User: The binder covers a mostly helical patch of a GNAT family acetyltransferase from Listeria grayi, where hydrophobic side chains lie among charged ones.

The target is: MEFREAANKIYVVNDSGETIGTASLSFPKPDIFTIDSVVVVEAARGRGLAAKLVELSVIRAIREEKKIVPVCSYAVAQFEKRTDYQLVEAAHL

The starting nanobody is: QVQLQESGGGLVQAGGSLRLSCAASGNTVSIKFYGWYRQAPGKEREFVAAILRQGLTAYADSVKGRFTISRDNAKNTVYLQMNSLKPEDTAVYYCASGFRDYWGQGTQVTVSS

Predicted structure:
Amino acid sequence: MEFREAANKIYVVNDSGETIGTASLSFPKPDIFTIDSVVVVEAARGRGLAAKLVELSVIRAIREEKKIVPVCSYAVAQFEKRTDYQLVEAAHL
Amino acid sequence: QVQLQESGGGLVQAGGSLRLSCAASGNTVSIKFYGWYRQAPGKEREFVAAILRQGLTAYADSVKGRFTISRDNAKNTVYLQMNSLKPEDTAVYYCASGFRDYWGQGTQVTVSS
């Protein structure tokens, strides 16, 4: 199982190379991106993959020196729970 | 209100190791996370590693598996353990807090081949 980054997403593949989870991102400004959706295939749920995808989005924000607006309900909930994620949260676009 | 002081740089042969330290003083409660950045002559400053208050770490791809960031909260100190050093790691290394809110003066790391 391996996590990967692309320009507008962070995703996870199984040992067969199939994508089993994706955090979709948008970059409306140079210093902000949004987490638009976090989706994990039903067979892979319950393994903490969605939480890990949000965590990796936070790590990406730190590395790229950007702030995050969580958009999808899962990302919003993660940012409400995790006070360390709030350190990279933008108030709004 | 926050001062950051790097130390531990020097000259080392390729394949060697160095440990950098970043001592924080002043209003350290306000520090949200620490980062290490580096700048080689004639190049832009680049991200190396970061550590959040709860211990979450981030690394640039070029240093993953070779560098380790850590912190000692009792000493208000952040460390960068650099192993398997390459000439490409030669740079001035800077400690910073937050998104570059406060900077140290830098410490030179030179890796000879």
């Amino acid at each position: 199982m391996e996590f990967r980054e692309a320009a507008n997403k962070i995703y996870v593949v199984n040992d067969s190379g199939e994508t089993i989870g994706t955090a979709s991102l948008s970059f409306p400004k140079p210093d902000i991106f949004t987490i638009d959706s976090v989706v994990v295939v039903e067979a892979a749920r319950g393994r903490g993959l969605a939480a890990k995808l949000v965590e990796l989005s936070v790590i990406r924000a730190i590395r790229e020196e950007k702030k995050i607006v969580p958009v999808c309900s899962y990302a919003v909930a993660q940012f409400e729970k995790r006070t360390d994620y709030q350190l990279v949260e933008a108030a709004h676009l | 209100q926050v001062q950051l002081q790097e130390s531990g740089g020097g000259l080392v042969q390729a394949g060697g190791s160095l440990r950098l330290s970043c001592a924080a003083s002043g209003n350290t409660v306000s520090i949200k996370f620490y980062g290490w950045y580096r700048q080689a002559p004639g190049k832009e400053r680049e991200f190396v590693a970061a550590i959040l208050r709860q211990g979450l770490t981030a690394y640039a791809d070029s240093v993953k598996g070779r560098f380790t960031i850590s912190r000692d909260n009792a000493k208000n100190t952040v460390y960068l353990q650099m192993n398997s050093l390459k000439p490409e790691d030669t740079a001035v290394y800077y400690c910073a807090s937050g998104f570059r809110d406060y900077w140290g003066q830098g410490t030179q790391v030179t890796v000879s081949s």

Where do they meet?

Reply: All structures and outcomes here are computed, not measured. Numbering runs sequentially along each chain, without an antibody scheme. The binder's CDR1 touches target Ile62 and Leu87, while CDR2 spans target Glu55, Ile59, Ile62, Thr83 and Asp84. CDR3 and the framework meet around target Glu65.

User: Is p.Lys32Val + p.Leu56Arg bad news for binding?

Reply: Yes, predicted binding falls. Originally, CDR1's Lys32 rests on target Leu87, and CDR2's Leu56 on target Glu55 and Ile59. Arginine might complement Glu55, but the mutant cannot be placed reliably, so its contacts are unknown.

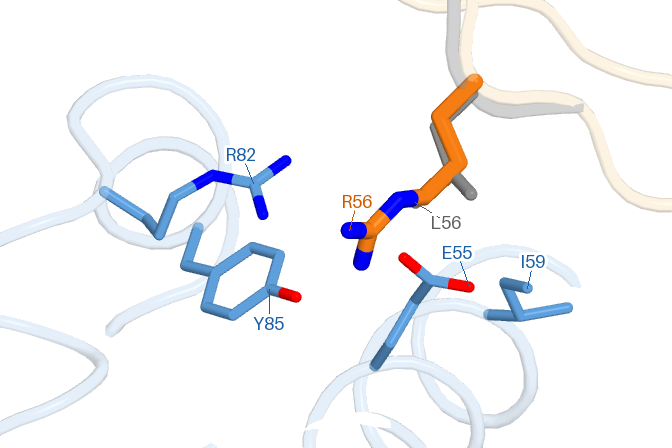
p.Leu56Arg, overlaid on the earlier pose near target Glu55 and Ile59, with the old side chain gray, the new orange and target residues blue. Here and below, any dashes link polar atoms that lie close in one sampled model; only those that persist from model to model count as bonds in the text.

User: Does p.Lys32Leu + p.Leu56Phe + p.Thr57Val + p.Phe99Tyr improve binding?

Reply: No, it is predicted to bind worse, with no dependable pose. CDR2's Thr57 only grazes target Ile59, but CDR3's Phe99 lies against target Glu65, Lys66, Lys67 and Val88, where an added hydroxyl may fit poorly. No single edit can be blamed.

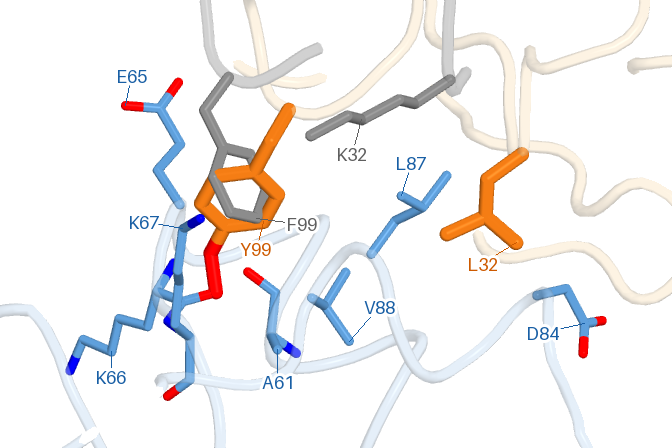
p.Phe99Tyr and p.Lys32Leu with target Glu65, Lys67 and Leu87.

User: Can p.Leu52Phe + p.Gln54Lys + p.Thr57Met + p.Ala58Tyr be regarded as beneficial?

Reply: No, it is strongly detrimental in the prediction. In the starting CDR2, Leu52 touches target Ile62 and Asp84, Gln54 hydrogen-bonds to target Thr83, and Ala58 meets target Ile59. Enlarging several residues together may crowd the loop, though the new pose is uncertain.

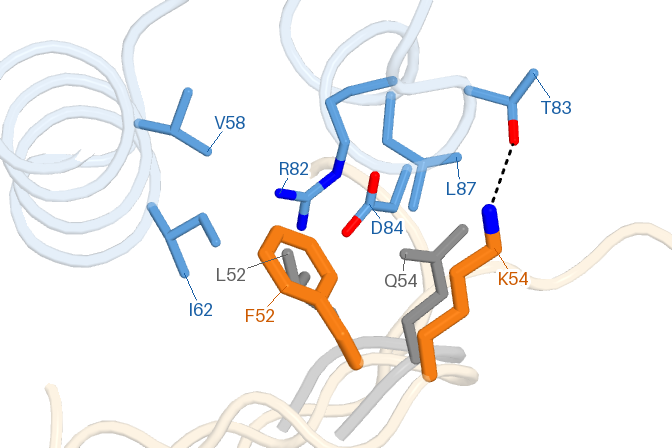
p.Leu52Phe and p.Gln54Lys with target Ile62, Thr83 and Asp84.

User: Predict the consequence of p.Gln54His + p.Leu56Lys.

Reply: Probably much weaker engagement. The mutant replaces both the hydrogen-bonding amide beside target Thr83 and the leucine against target Ile59. No credible pose emerges to show what takes their place.

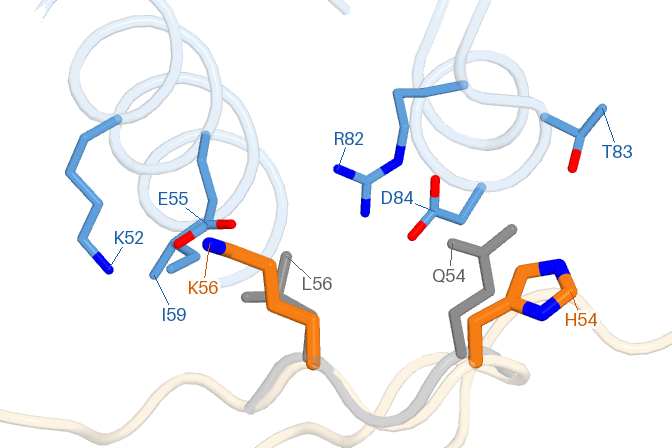
p.Leu56Lys and p.Gln54His, overlaid on the earlier pose near target Glu55, Ile59 and Thr83.

User: Would p.Lys32Met + p.Leu52Phe hold the target more firmly?

Reply: No, less firmly, as modelled. Hydrophobic replacements seem reasonable beside target Leu87 and Ile62, yet the placement becomes unreliable. The old contacts do not explain this.

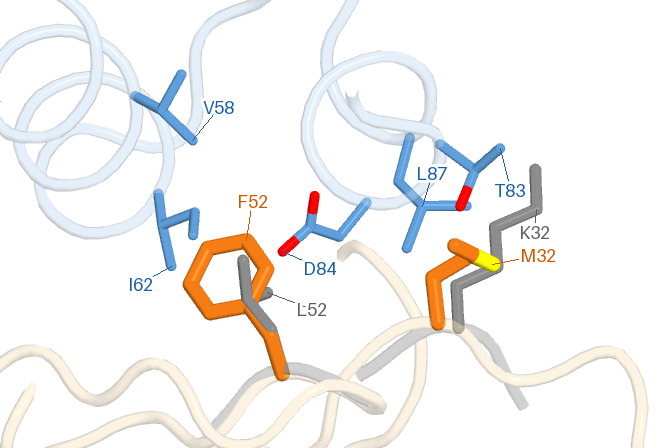
p.Leu52Phe and p.Lys32Met, overlaid on the earlier pose near target Ile62 and Leu87.

User: Is p.Leu52Val + p.Arg100Glu better than the best design so far?

Reply: No, it is a far poorer predicted binder, without a settled pose. CDR3's Arg100 forms a salt bridge with target Glu65, which glutamate would probably repel. Valine also has less reach toward target Ile62.

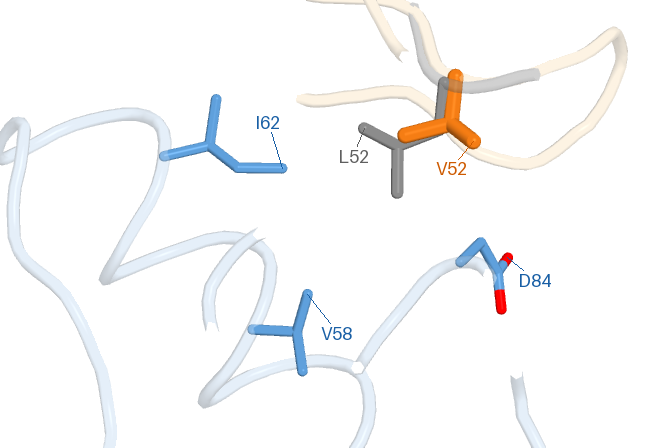
p.Leu52Val, overlaid on the earlier pose near target Ile62 and Asp84.

User: Is p.Lys32Ser + p.Gln54His + p.Leu56Asn + p.Arg100Lys bad news?

Reply: Yes, expected binding drops, and the pose is doubtful. Lysine keeps the charge facing target Glu65, but serine and asparagine offer less hydrophobic surface to target Leu87 and Ile59, which may contribute.

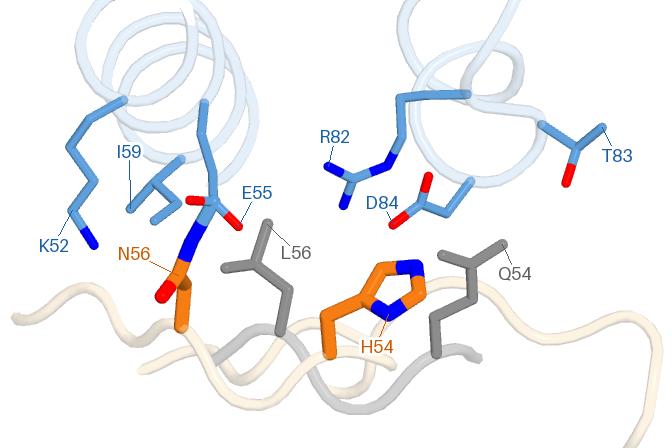
p.Leu56Asn and p.Gln54His with target Glu55, Ile59 and Thr83.

User: Does p.Phe33Leu + p.Ala58Val + p.Gly98Asn + p.Phe99Leu improve binding?

Reply: Yes, predicted binding rises greatly, making this the best design so far. In CDR1, Leu33 keeps the contact with target Ile62 and adds Leu87. Val58 extends from target Ile59 to Ile62 and Arg63. In CDR3, Asn98 reaches target Leu87 where glycine had no steady contact, and Leu99 leaves the old ring's partners for target Ile62 and Leu87.

Binder Leu52 loses target Ile62, and framework Tyr37 loses its hydrogen bond and packing with target Glu65, which framework Phe47 now touches. Aliphatic side chains gathering around the target's hydrophobic residues plausibly outweigh those losses, but the edits share the credit.

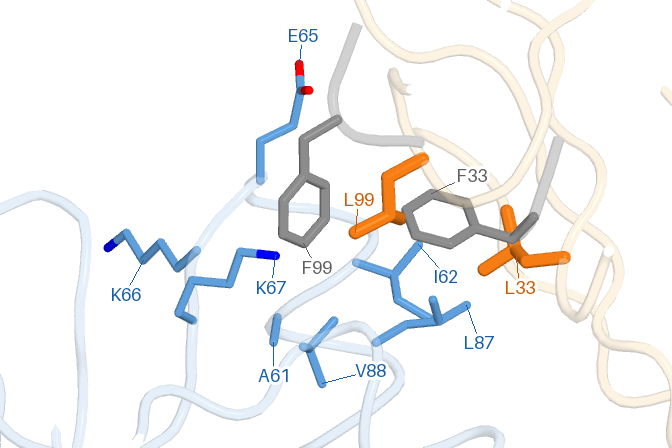
p.Phe99Leu and p.Phe33Leu with target Ile62, Glu65 and Leu87.

User: Building on that, is p.Leu33Arg + p.Leu52Met + p.Arg53His + p.Leu99Asp beneficial?

Reply: No, it is computed to be very detrimental. Arg33 loses target Leu87, and Asp99 trades target Ile62 and Leu87 for a salt bridge with target Lys67. Met52 regains target Ile62, while His53 loses a marginal touch on target Thr83. The salt bridge seems poor compensation for the hydrophobic packing.

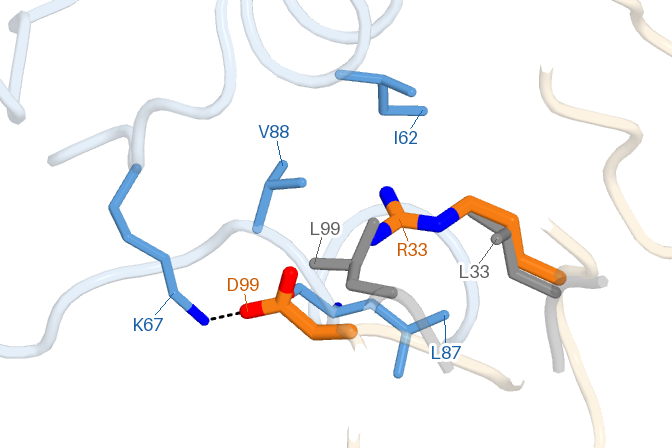
p.Leu99Asp and p.Leu33Arg with target Ile62, Lys67 and Leu87.

User: Predict the consequence of p.Lys32Arg + p.Leu33Asn + p.Leu52Arg + p.Leu56Ala.

Reply: Probably much weaker engagement, with no trustworthy pose. Leucines facing target Ile62, Leu87, Asp84 and Ile59 become polar, charged or small, likely stripping away too much packing.

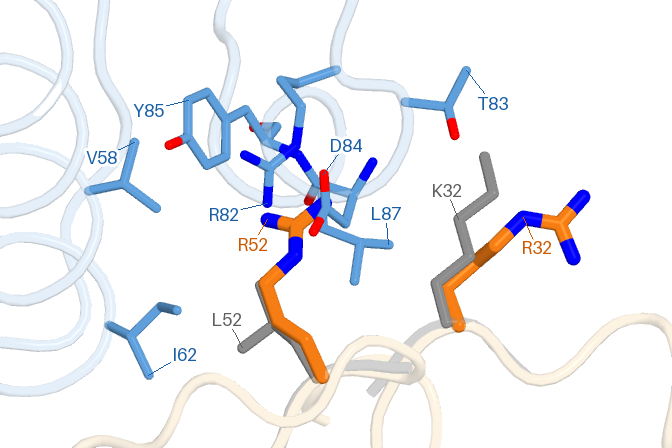
p.Lys32Arg and p.Leu52Arg, overlaid on the earlier pose near target Ile62, Asp84 and Leu87.

User: Would p.Lys32His + p.Arg100Asn hold on more firmly?

Reply: No, far less firmly in the prediction. Lys32 now touches target Thr83 and Leu87, whereas His32 keeps only Leu87. Neutral Asn100 loses the salt bridge to target Glu65 and finds no steady partner, suggesting that this charge pair matters.

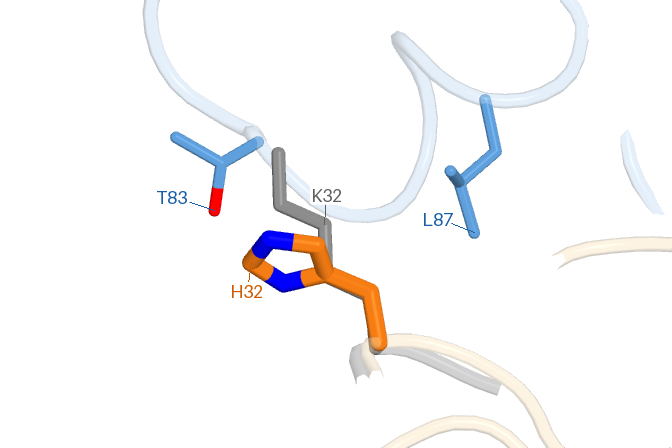
p.Lys32His with target Thr83 and Leu87.

User: Is p.Tyr59Arg + p.Asn98Thr better than the best design so far?

Reply: No, predicted binding is much poorer, and the pose is unresolved. CDR2's Tyr59 brushes target Arg63, so arginine could bring like charges together. Threonine may also fit against target Leu87 less well than Asn98.

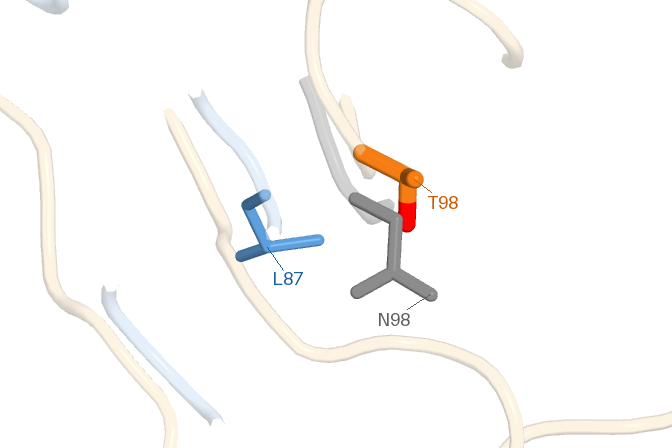
p.Asn98Thr with target Leu87.

User: Is p.Lys32Leu + p.Asp101Arg bad news?

Reply: No, it is good news for predicted binding, and becomes the best design so far. Leu32 retains target Thr83 and Leu87 and adds Asp84, perhaps packing more snugly than flexible lysine. CDR3 position 101 has no steady contact either way, though its charge reversal could help near this acidic surface. Leu32 also appeared in an earlier losing mutant, so context seems to matter.

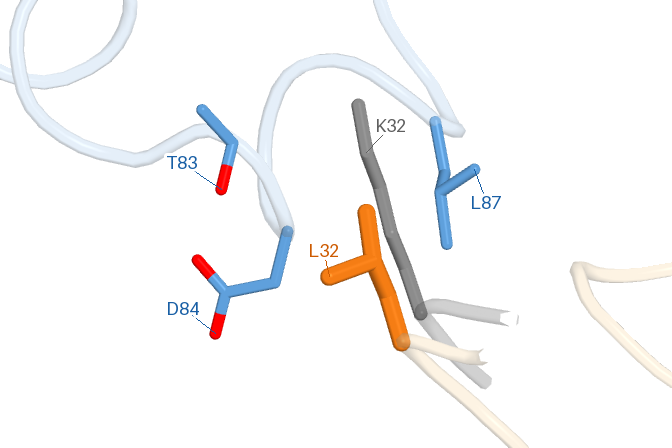
p.Lys32Leu with target Thr83, Asp84 and Leu87.

User: From there, does p.Leu32Phe + p.Leu56Phe improve binding?

Reply: No, it is expected to bind much worse. Both rings keep the leucines' partners, while binder Leu52 loses target Asp84. Extra bulk may disturb the fit, but the contacts hardly explain so large a drop.

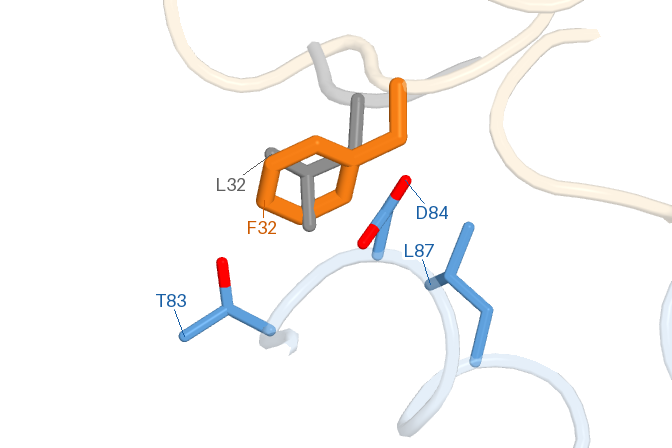
p.Leu32Phe with target Thr83, Asp84 and Leu87.

User: Is p.Leu32Glu + p.Leu52Ile + p.Leu56Pro + p.Asn98Met beneficial?

Reply: No, it is modelled as highly detrimental, with no convincing placement. Glutamate would put negative charge beside target Asp84, and proline may distort CDR2 near target Ile59. Neither effect is isolated.

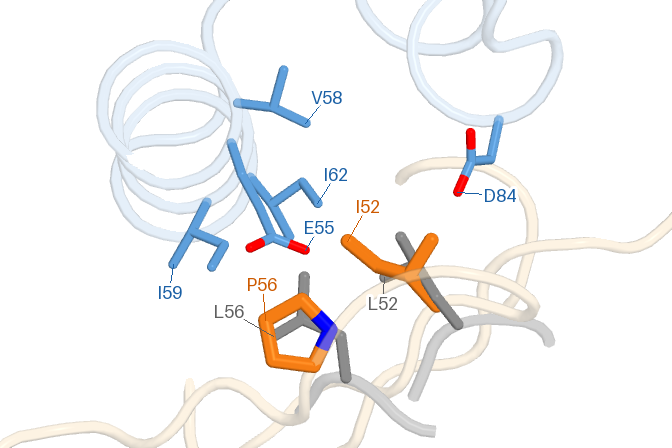
p.Leu56Pro and p.Leu52Ile with target Ile59, Ile62 and Asp84.

User: Predict the consequence of p.Leu52Phe + p.Leu56Thr.

Reply: Probably stronger engagement, so this is now the best design so far. Phe52 keeps target Asp84 and recovers Ile62, while Thr56 keeps target Ile59 and releases Glu55. The ring may fill a gap that its smaller neighbor helps accommodate. Earlier mutants with Phe52 lost, so any benefit seems to depend on its surroundings.

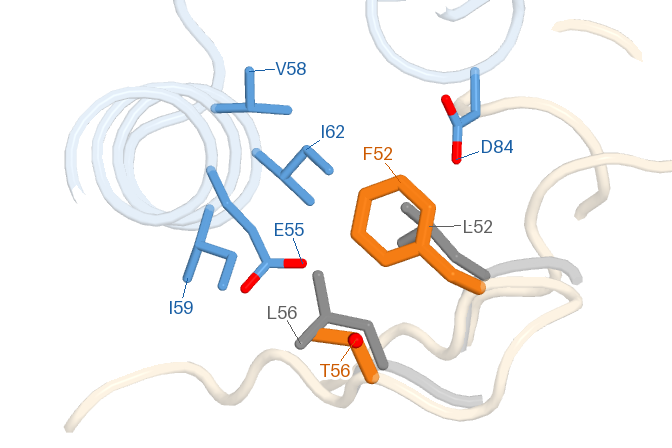
p.Leu52Phe and p.Leu56Thr with target Ile59, Ile62 and Asp84.

User: Would adding p.Leu33Trp + p.Thr56Ser + p.Tyr59Thr + p.Leu99Met give a firmer hold?

Reply: No, the predicted hold is far weaker and the pose uncertain. Tryptophan may crowd the site where Leu33 and Leu99 share target Leu87, and serine removes a methyl group beside target Ile59.

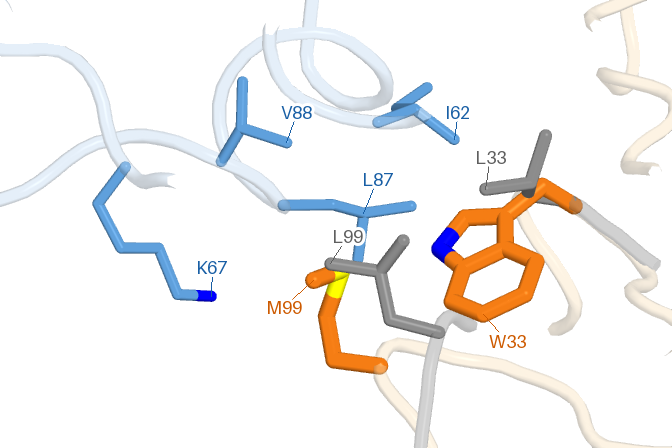
p.Leu99Met and p.Leu33Trp, overlaid on the earlier pose near target Ile62 and Leu87.

User: Is p.Leu33Ile + p.Val58Thr better than the best design so far?

Reply: No, it is a poorer predicted binder. Ile33 still touches target Leu87. Thr58 keeps target Ile59 and Ile62 but loses Arg63, while binder Phe52 gains target Ile59. Swapping a methyl for a hydroxyl may be unfavorable against those isoleucines.

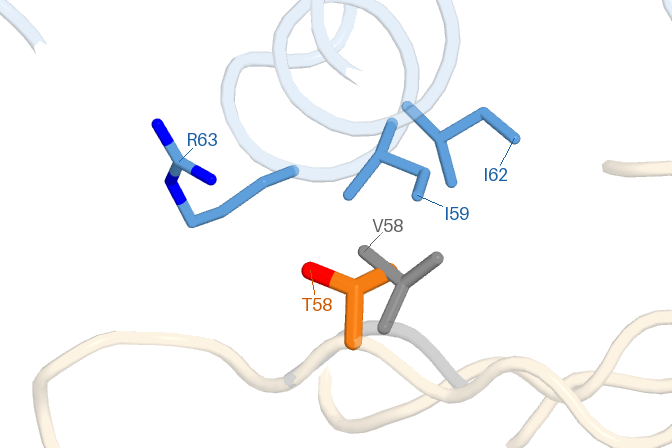
p.Val58Thr with target Ile59, Ile62 and Arg63.

User: Which design is best overall, and what does this target want?

Reply: The best carries p.Lys32Leu + p.Phe33Leu + p.Leu52Phe + p.Leu56Thr + p.Ala58Val + p.Gly98Asn + p.Phe99Leu + p.Asp101Arg. Its predicted binding is far better than the start's, with a confidently modelled interface.

Its sequence is: QVQLQESGGGLVQAGGSLRLSCAASGNTVSILLYGWYRQAPGKEREFVAAIFRQGTTVYADSVKGRFTISRDNAKNTVYLQMNSLKPEDTAVYYCASNLRRYWGQGTQVTVSS

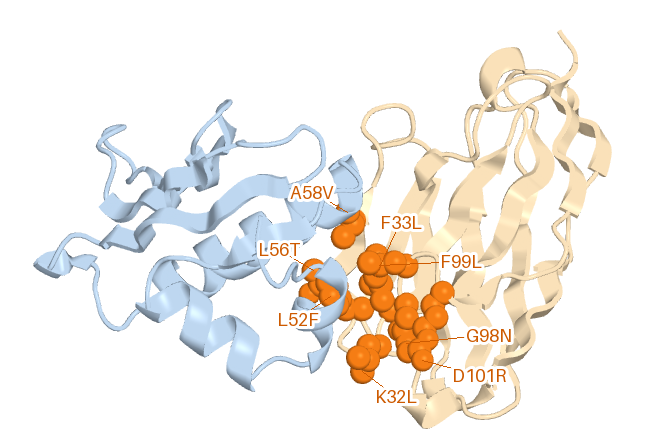
The final complex, with the target pale blue, the binder pale orange and side chains changed from the start as orange spheres.

The predictions favor close packing over the target's hydrophobic residues. Binder leucines at 32, 33 and 99, together with Asn98, surround target Leu87. Binder Phe47, Phe52, Val58 and Leu99 cover target Ile62, while compact Thr56 and Val58 meet target Ile59. At target Glu65, they favor binder Arg100's salt bridge and Phe47's backbone hydrogen bond.

They disfavor mutants with charges at binder positions 33 or 99, large rings at 32, 33 or 56, threonine at 58, or no positive charge at 100. Every mutant combines edits, so these preferences remain inferences.